Biochemist: The target is a phosphopantetheine-binding protein from Halobacteria.

Target sequence: MAESVSDTIQNIIATVTRVDTDEFDGDTHFQDDLDVASLQIVEIAELTIQEVDGVVEIPDDDLVELETVADFTAYVEERAEPKAAN

Starting minibinder: SSEEKREFRARIKRVLREVLEELVEEGDEEGRRLLERLDEEDIEEDEALLEFMREVYKPLEKREGPSPEMRPLEKELRRMYREFLRMIRNN

Predicted complex (target, then binder):
């Protein structure tokens, strides 16, 4: 279980958008580059809450400010609790 | 439960109809097409209903200041989307 928060988020984004993880990076914009609809951003946020320990809520007011994959990743990393280390 | 999810899907469809009927009254052509689809198709699969909710929400988010009637519906649809996602994907 060495998967990082960033890896988890990339997999979630790929699941919701159906774009492979090698087709985007931190500079990728959700709307302009991935054509992500507003409710798909909600879906990404809800899956993140489910899968990343310590993230219990991502308010809409915060979510609208997270334009890129890196923005979202940093937001989540700042709030995440470490997974148990082996 | 199975009954709770079935009841929730019915509630979602009622809210979708209210949104779409308001869009049709405002002359939104996509709203009319989506309302016809809601009436003609039995959207039974969870993922298909999620996708339909996304299609209905698109016209709402492009609005300049939603009407008093539309504002609570928009908020309810977003809340129901979150709740439905949780119902589908919990293990």
């Amino acid at each position: 279980m060495a998967e990082s928060v960033s890896d988890t988020i990339q997999n979630i984004i790929a699941t919701v958008t159906r774009v492979d993880t090698d087709e985007f990076d931190g500079d990728t914009h959700f709307q302009d580059d991935l054509d992500v609809a507003s409710l798909q951003i909600v879906e990404i946020a809800e899956l993140t809450i489910q899968e990343v320990d310590g993230v219990v809520e991502i308010p809409d007011d915060d979510l609208v400010e997270l334009e890129t994959v890196a923005d979202f990743t940093a937001y989540v990393e700042e709030r995440a609790e470490p997974k148990a280390a082996n | 439960s199975s009954e709770e999810k079935r009841e929730f899907r019915a509630r979602i469809k009622r809210v979708l109809r209210e949104v779409l009927e308001e869009l049709v009254e405002e002359g939104d052509e996509e709203g009319r097409r989506l309302l016809e689809r809601l009436d003609e198709e039995d959207i039974e699969e969870d993922e298909a209903l999620l996708e339909f909710m996304r299609e209905v929400y698109k016209p709402l988010e492009k609005r300049e200041g939603p009407s008093p009637e539309m504002r609570p519906l928009e908020k309810e649809l977003r809340r129901m989307y979150r709740e439905f996602l949780r119902m589908i994907r919990n293990n």

Structural biologist: Every structure and every effect on binding here is computed, not measured.

Biochemist: The first mutant is R78K+R82M. In the binder's fourth helix, R78 and R82 both form salt bridges with target D60, and R82 also bridges to E46 and touches V42. What happens?

Structural biologist: It is a poorer predicted binder, with no reliable placement on the target. Lysine keeps its charge, so I suspect methionine, which cannot pair with either acid.

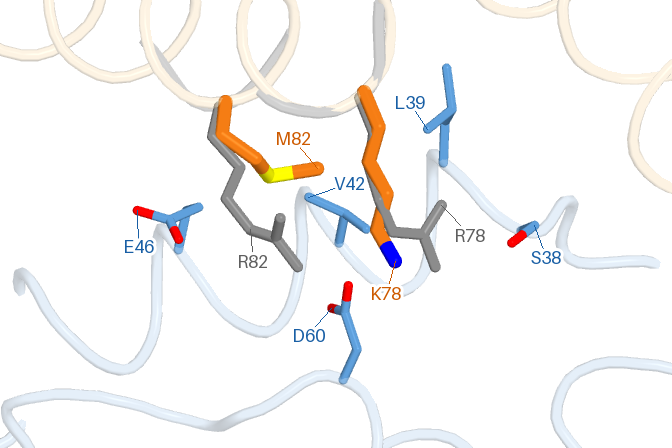
R78K+R82M laid onto the parent's pose near target V42, E46 and D60, with old side chains gray, new ones orange and target residues blue. These views use one predicted model apiece and draw its polar contacts as dashes; the text follows the consensus of the predictions, so the two can differ.

Biochemist: What about R54D+E61L+R86K? In helix 3, R54 rests against target L39 and E61 hydrogen-bonds to S38. R86, in helix 4, pairs with target E46.

Structural biologist: The modelled interaction gets weaker, and the pose is uncertain. Aspartate may suit the hydrophobic L39 badly, and leucine's side chain cannot hydrogen-bond, but the effects are inseparable.

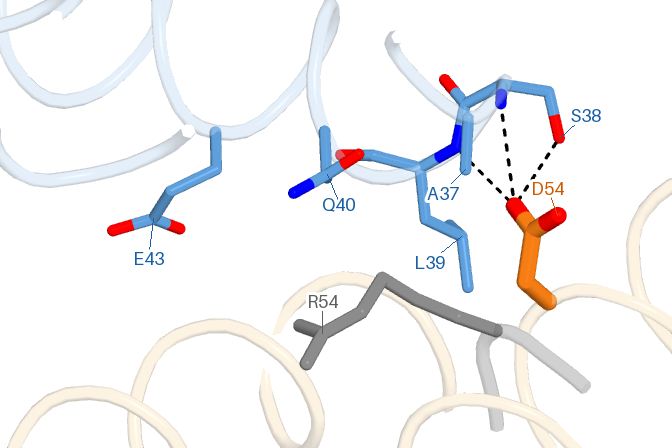
R54D beside target L39 and Q40.

Biochemist: And R54S+R82V, replacing the arginines that meet target L39 and the E46/D60 pair?

Structural biologist: Expect a weaker binder, again without a trustworthy pose. Both replacements are short and uncharged, so lost reach and lost salt bridges are plausible causes.

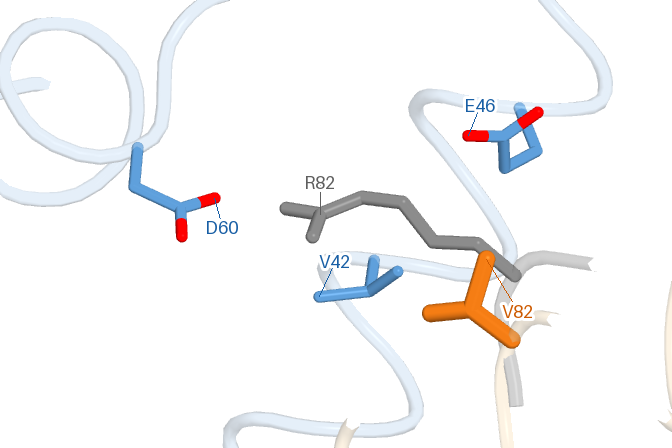
R82V near target V42, E46 and D60.

Biochemist: Next is V19I+R54I. V19, in helix 1, has no lasting target contact, while R54 lies against target L39.

Structural biologist: This is a better predicted binder and becomes the parent. I19 stays out of the interface, but I54 touches target L39 and Q40. Binder K58 also gains contact with A37, R78 with L39, and E61 hydrogen-bonds to the S38 backbone. A branched hydrophobic side chain probably suits L39, though I19 could contribute indirectly.

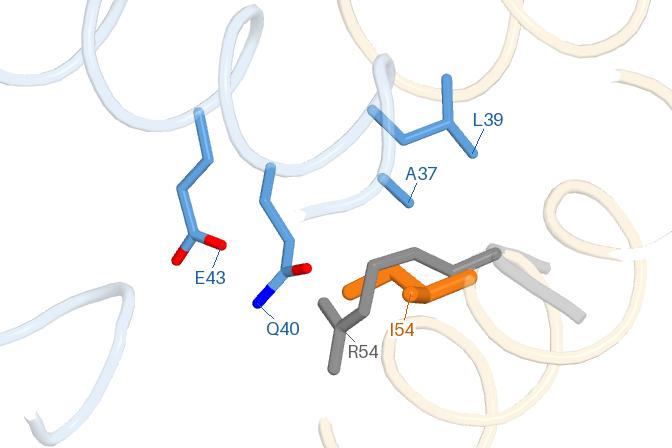
R54I beside target L39 and Q40.

Biochemist: R89M alters the end of helix 4, where arginine bridges to target E43 and touches L47.

Structural biologist: The modelled interaction gets stronger, so M89 is carried forward. It lies against target E46 and Q50. Its flexible, nonpolar chain may cover their carbon stems well enough to outweigh the lost salt bridge.

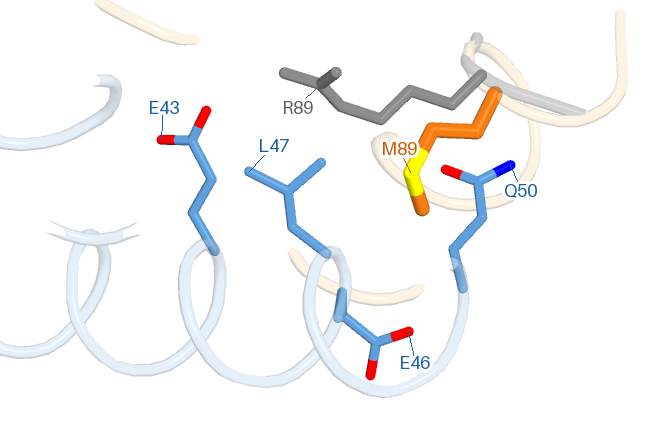
R89M among target E43, E46, L47 and Q50.

Biochemist: Now L50K+R71L+Y81F. Neither L50 nor R71 steadily contacts the target. Y81, in helix 4, touches target L39 and V42 and hydrogen-bonds to E43.

Structural biologist: The mutant is expected to be a stronger binder, and all three edits stay. K50 reaches from helix 3 to form a salt bridge with target E43, F81 keeps the hydrophobic contacts, and L71 makes none. Binder R78 gains a hydrogen bond to S38. Lysine may take over as E43's partner from the tyrosine hydroxyl, but no edit is isolated.

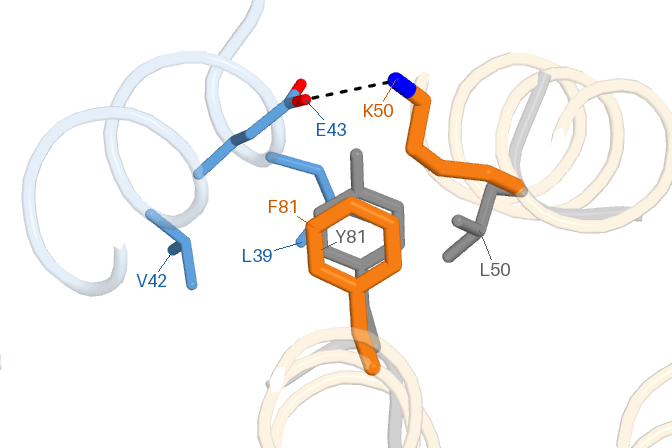
Y81F and L50K near target L39, V42 and E43.

Biochemist: What does E47K+E61Q do? Both are in helix 3, with E47 grazing target R18 and E61 resting against S38.

Structural biologist: It gives a much poorer predicted binder. K47 has no lasting contact, and Q61 still touches target S38. Both edits remove negative charge, but the contacts don't explain so large a drop.

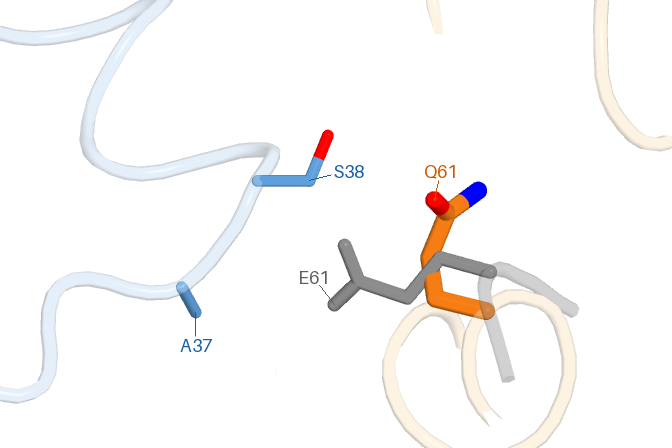
E61Q beside target A37 and S38.

Biochemist: Then comes K50R+R82E+R86F. K50 pairs with target E43, R82 with E46 and D60, and R86 with E46.

Structural biologist: The modelled interaction gets far weaker, and no dependable pose emerges. Glutamate at 82 would face two acids, while phenylalanine removes E46's other positive partner. Repulsion is a likely contributor.

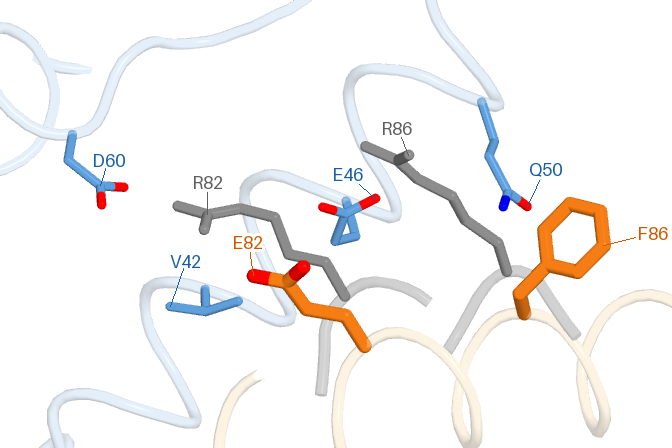
R82E and R86F near target E46 and D60.

Biochemist: And E76Q, at a helix 4 position with no regular target contact?

Structural biologist: Predicted binding is essentially unchanged, so the parent stays. Q76 is also out of contact, suggesting this charge matters little.

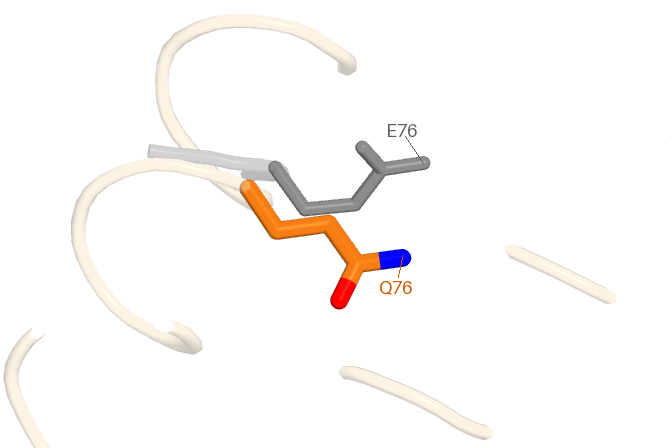
E76Q, with no target residue close enough to draw.

Biochemist: Consider Y57V+R78E+F81V. Y57, in helix 3, covers target S38 and L39. R78 bonds with S38 and D60, and F81 touches L39 and V42.

Structural biologist: That should be a much weaker binder. V57 only brushes target A37, and E78 puts negative charge beside D60. V81 keeps its partners and binder M53 reaches L39, but R82 and L85 lose packing against E46. Smaller side chains and repulsion probably both cost something.

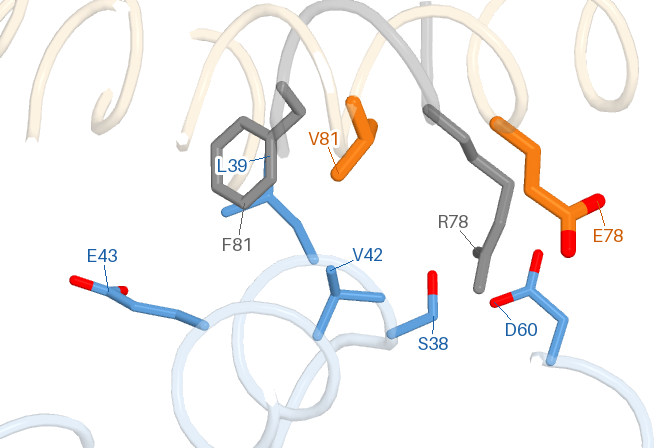
F81V and R78E near target L39, V42 and D60.

Biochemist: How about A48D? This helix 3 alanine doesn't consistently meet the target.

Structural biologist: The modelled interaction holds about level, and the edit is not kept. D48 finds no partner either, which may explain why the added charge is tolerated.

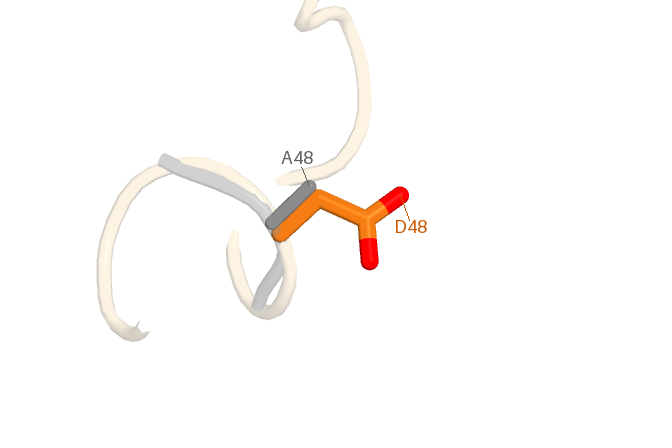
A48D, with no target residue near enough to show.

Biochemist: Next, E47L+R82A+R86K. E47 skims target R18, R82 spans V42, E46 and D60, and R86 bridges to E46.

Structural biologist: A far poorer predicted binder results. L47 is out of contact, A82 scarcely reaches target V42 and E46, and K86 touches E46 without a salt bridge. Every mutant replacing R82 has fared worse, which points to its importance, although each carries other edits.

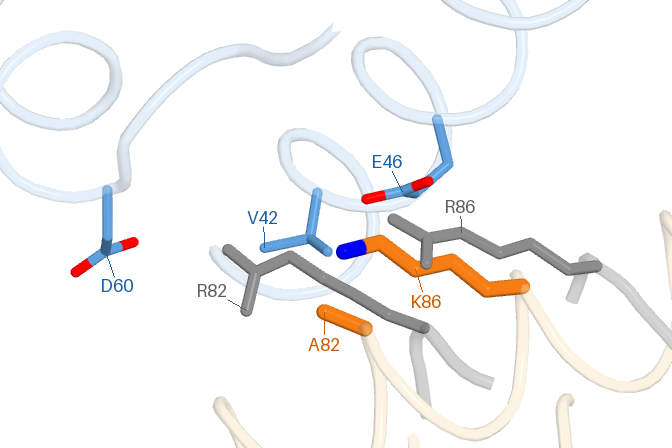
R82A and R86K near target V42, E46 and D60.

Biochemist: What of P59A+P72A+R78K? The prolines, in helices 3 and 4, make no sustained target contact. R78 hydrogen-bonds to target S38 and pairs with D60.

Structural biologist: The modelled interaction strengthens, making this the new parent. K78 keeps the bridge to target D60 and lies along L39 and V42. The alanines make no contact but may steady their helices, so the credit is unclear. Lysine is evidently tolerated here, which casts further suspicion on R82M in the first mutant.

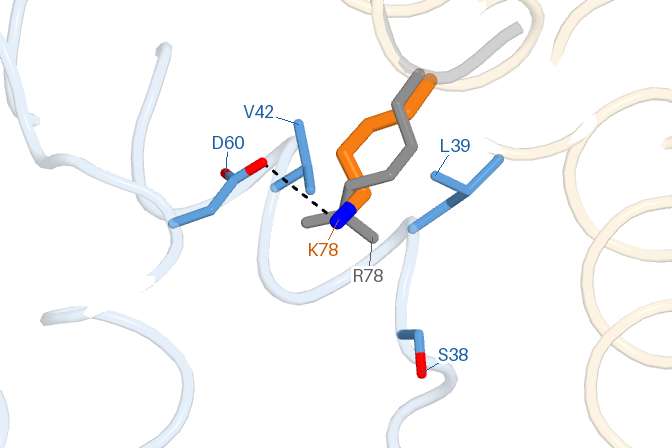
R78K near target L39, V42 and D60.

Biochemist: Now K78N+L85H. K78 meets target L39, V42 and D60, and L85, in helix 4, lies against E43 and E46.

Structural biologist: It is expected to be a far weaker binder. N78 only hydrogen-bonds to target D60, while H85 keeps leucine's partners. Binder R82 gains a hydrogen bond to the I58 backbone, but M89 loses E46 and L47. Asparagine lacks lysine's charge and length, and histidine may disturb the neighboring packing.

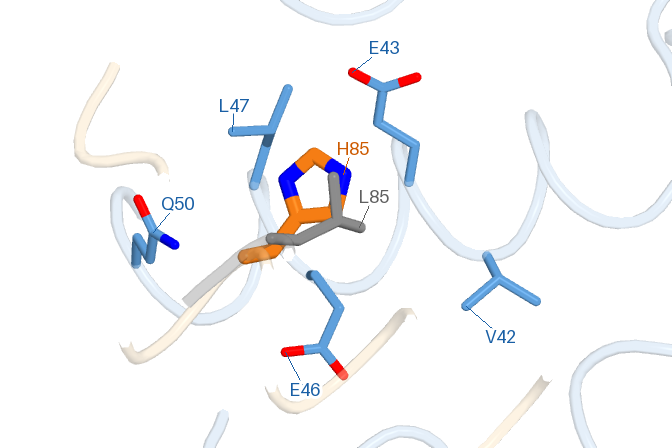
L85H among target E43, E46 and L47.

Biochemist: And L85F+R86Q, changing the leucine against target E43 and E46 and the arginine paired with E46?

Structural biologist: This one is a poorer predicted binder. F85 adds contact with target L47, and Q86 touches and hydrogen-bonds to E46. A neutral hydrogen bond may not replace the salt bridge, or the ring may be too bulky.

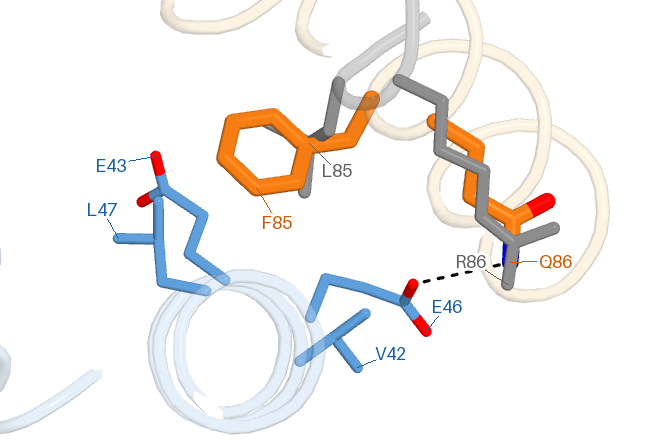
L85F and R86Q near target E43, E46 and L47.

Biochemist: E40A is in helix 2, where the glutamate has no persistent target contact.

Structural biologist: Expected binding stays about the same, and the parent is retained. A40 makes no contact either, so the interface probably doesn't depend on this side chain.

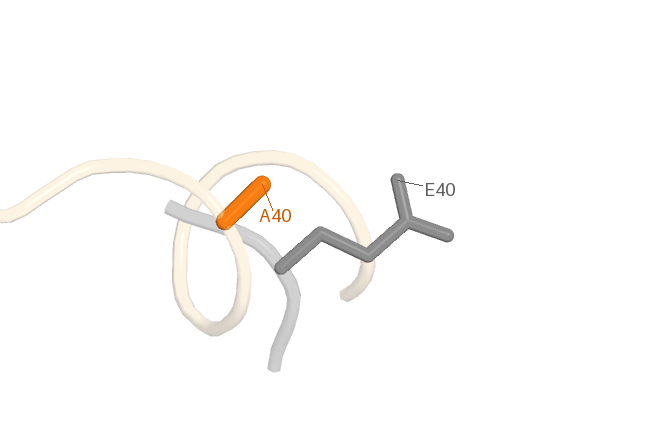
E40A, with no target residue within drawing range.

Biochemist: What about E47R? In this parent, E47 forms a salt bridge with target R18.

Structural biologist: The modelled interaction hardly changes, and the parent stands. R47 puts positive charge near target R18 without evident cost, so that bridge seems dispensable. This hints that E61Q drove the loss in E47K+E61Q, though the parent and the replacement differ.

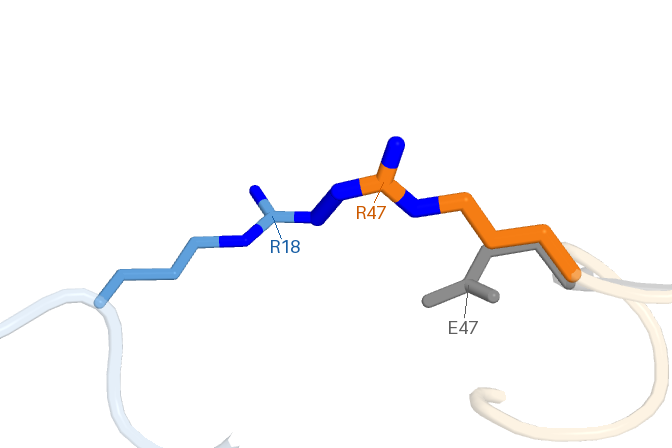
E47R beside target R18.

Biochemist: Which design comes out best overall?

Structural biologist: The one carrying V19I+L50K+R54I+P59A+R71L+P72A+R78K+Y81F+R89M. It is a far better predicted binder than the start, with a confidently modelled interface.

Final sequence: SSEEKREFRARIKRVLREILEELVEEGDEEGRRLLERLDEEDIEEDEALKEFMIEVYKALEKREGPSPEMLALEKELKRMFREFLRMIMNN

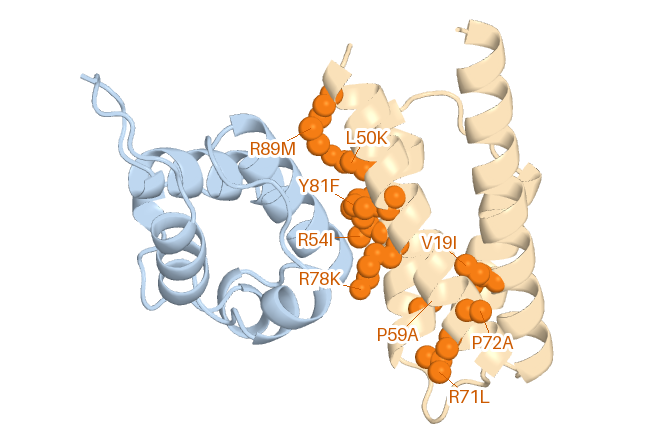
The final complex, with the target pale blue, the binder pale orange and side chains that differ from the start as orange spheres.

Biochemist: So what does this target want from a binder?

Structural biologist: The predictions favor hydrophobic cover bordered by positive charge, supplied by helices 3 and 4. Binder I54, Y57 and F81 gather around target L39, with F81 also reaching V42. L85 and M89 provide nonpolar chains along the target helix from E43 to Q50, and M89 is the only gain traced to a single edit.

The target's acids appear to want long, positive partners: binder K50 for E43, K78 for D60, R86 for E46, and especially R82 for both E46 and D60. Binder E61, hydrogen-bonded to target S38, also looks worth keeping.

The predictions argue against acidic or short side chains at binder positions 54, 78 and 82, shrinking the aromatics at 57 and 81, and rings at 85, though all these warnings come from combined edits. The single edits at binder positions 40, 47, 48 and 76 make little predicted difference.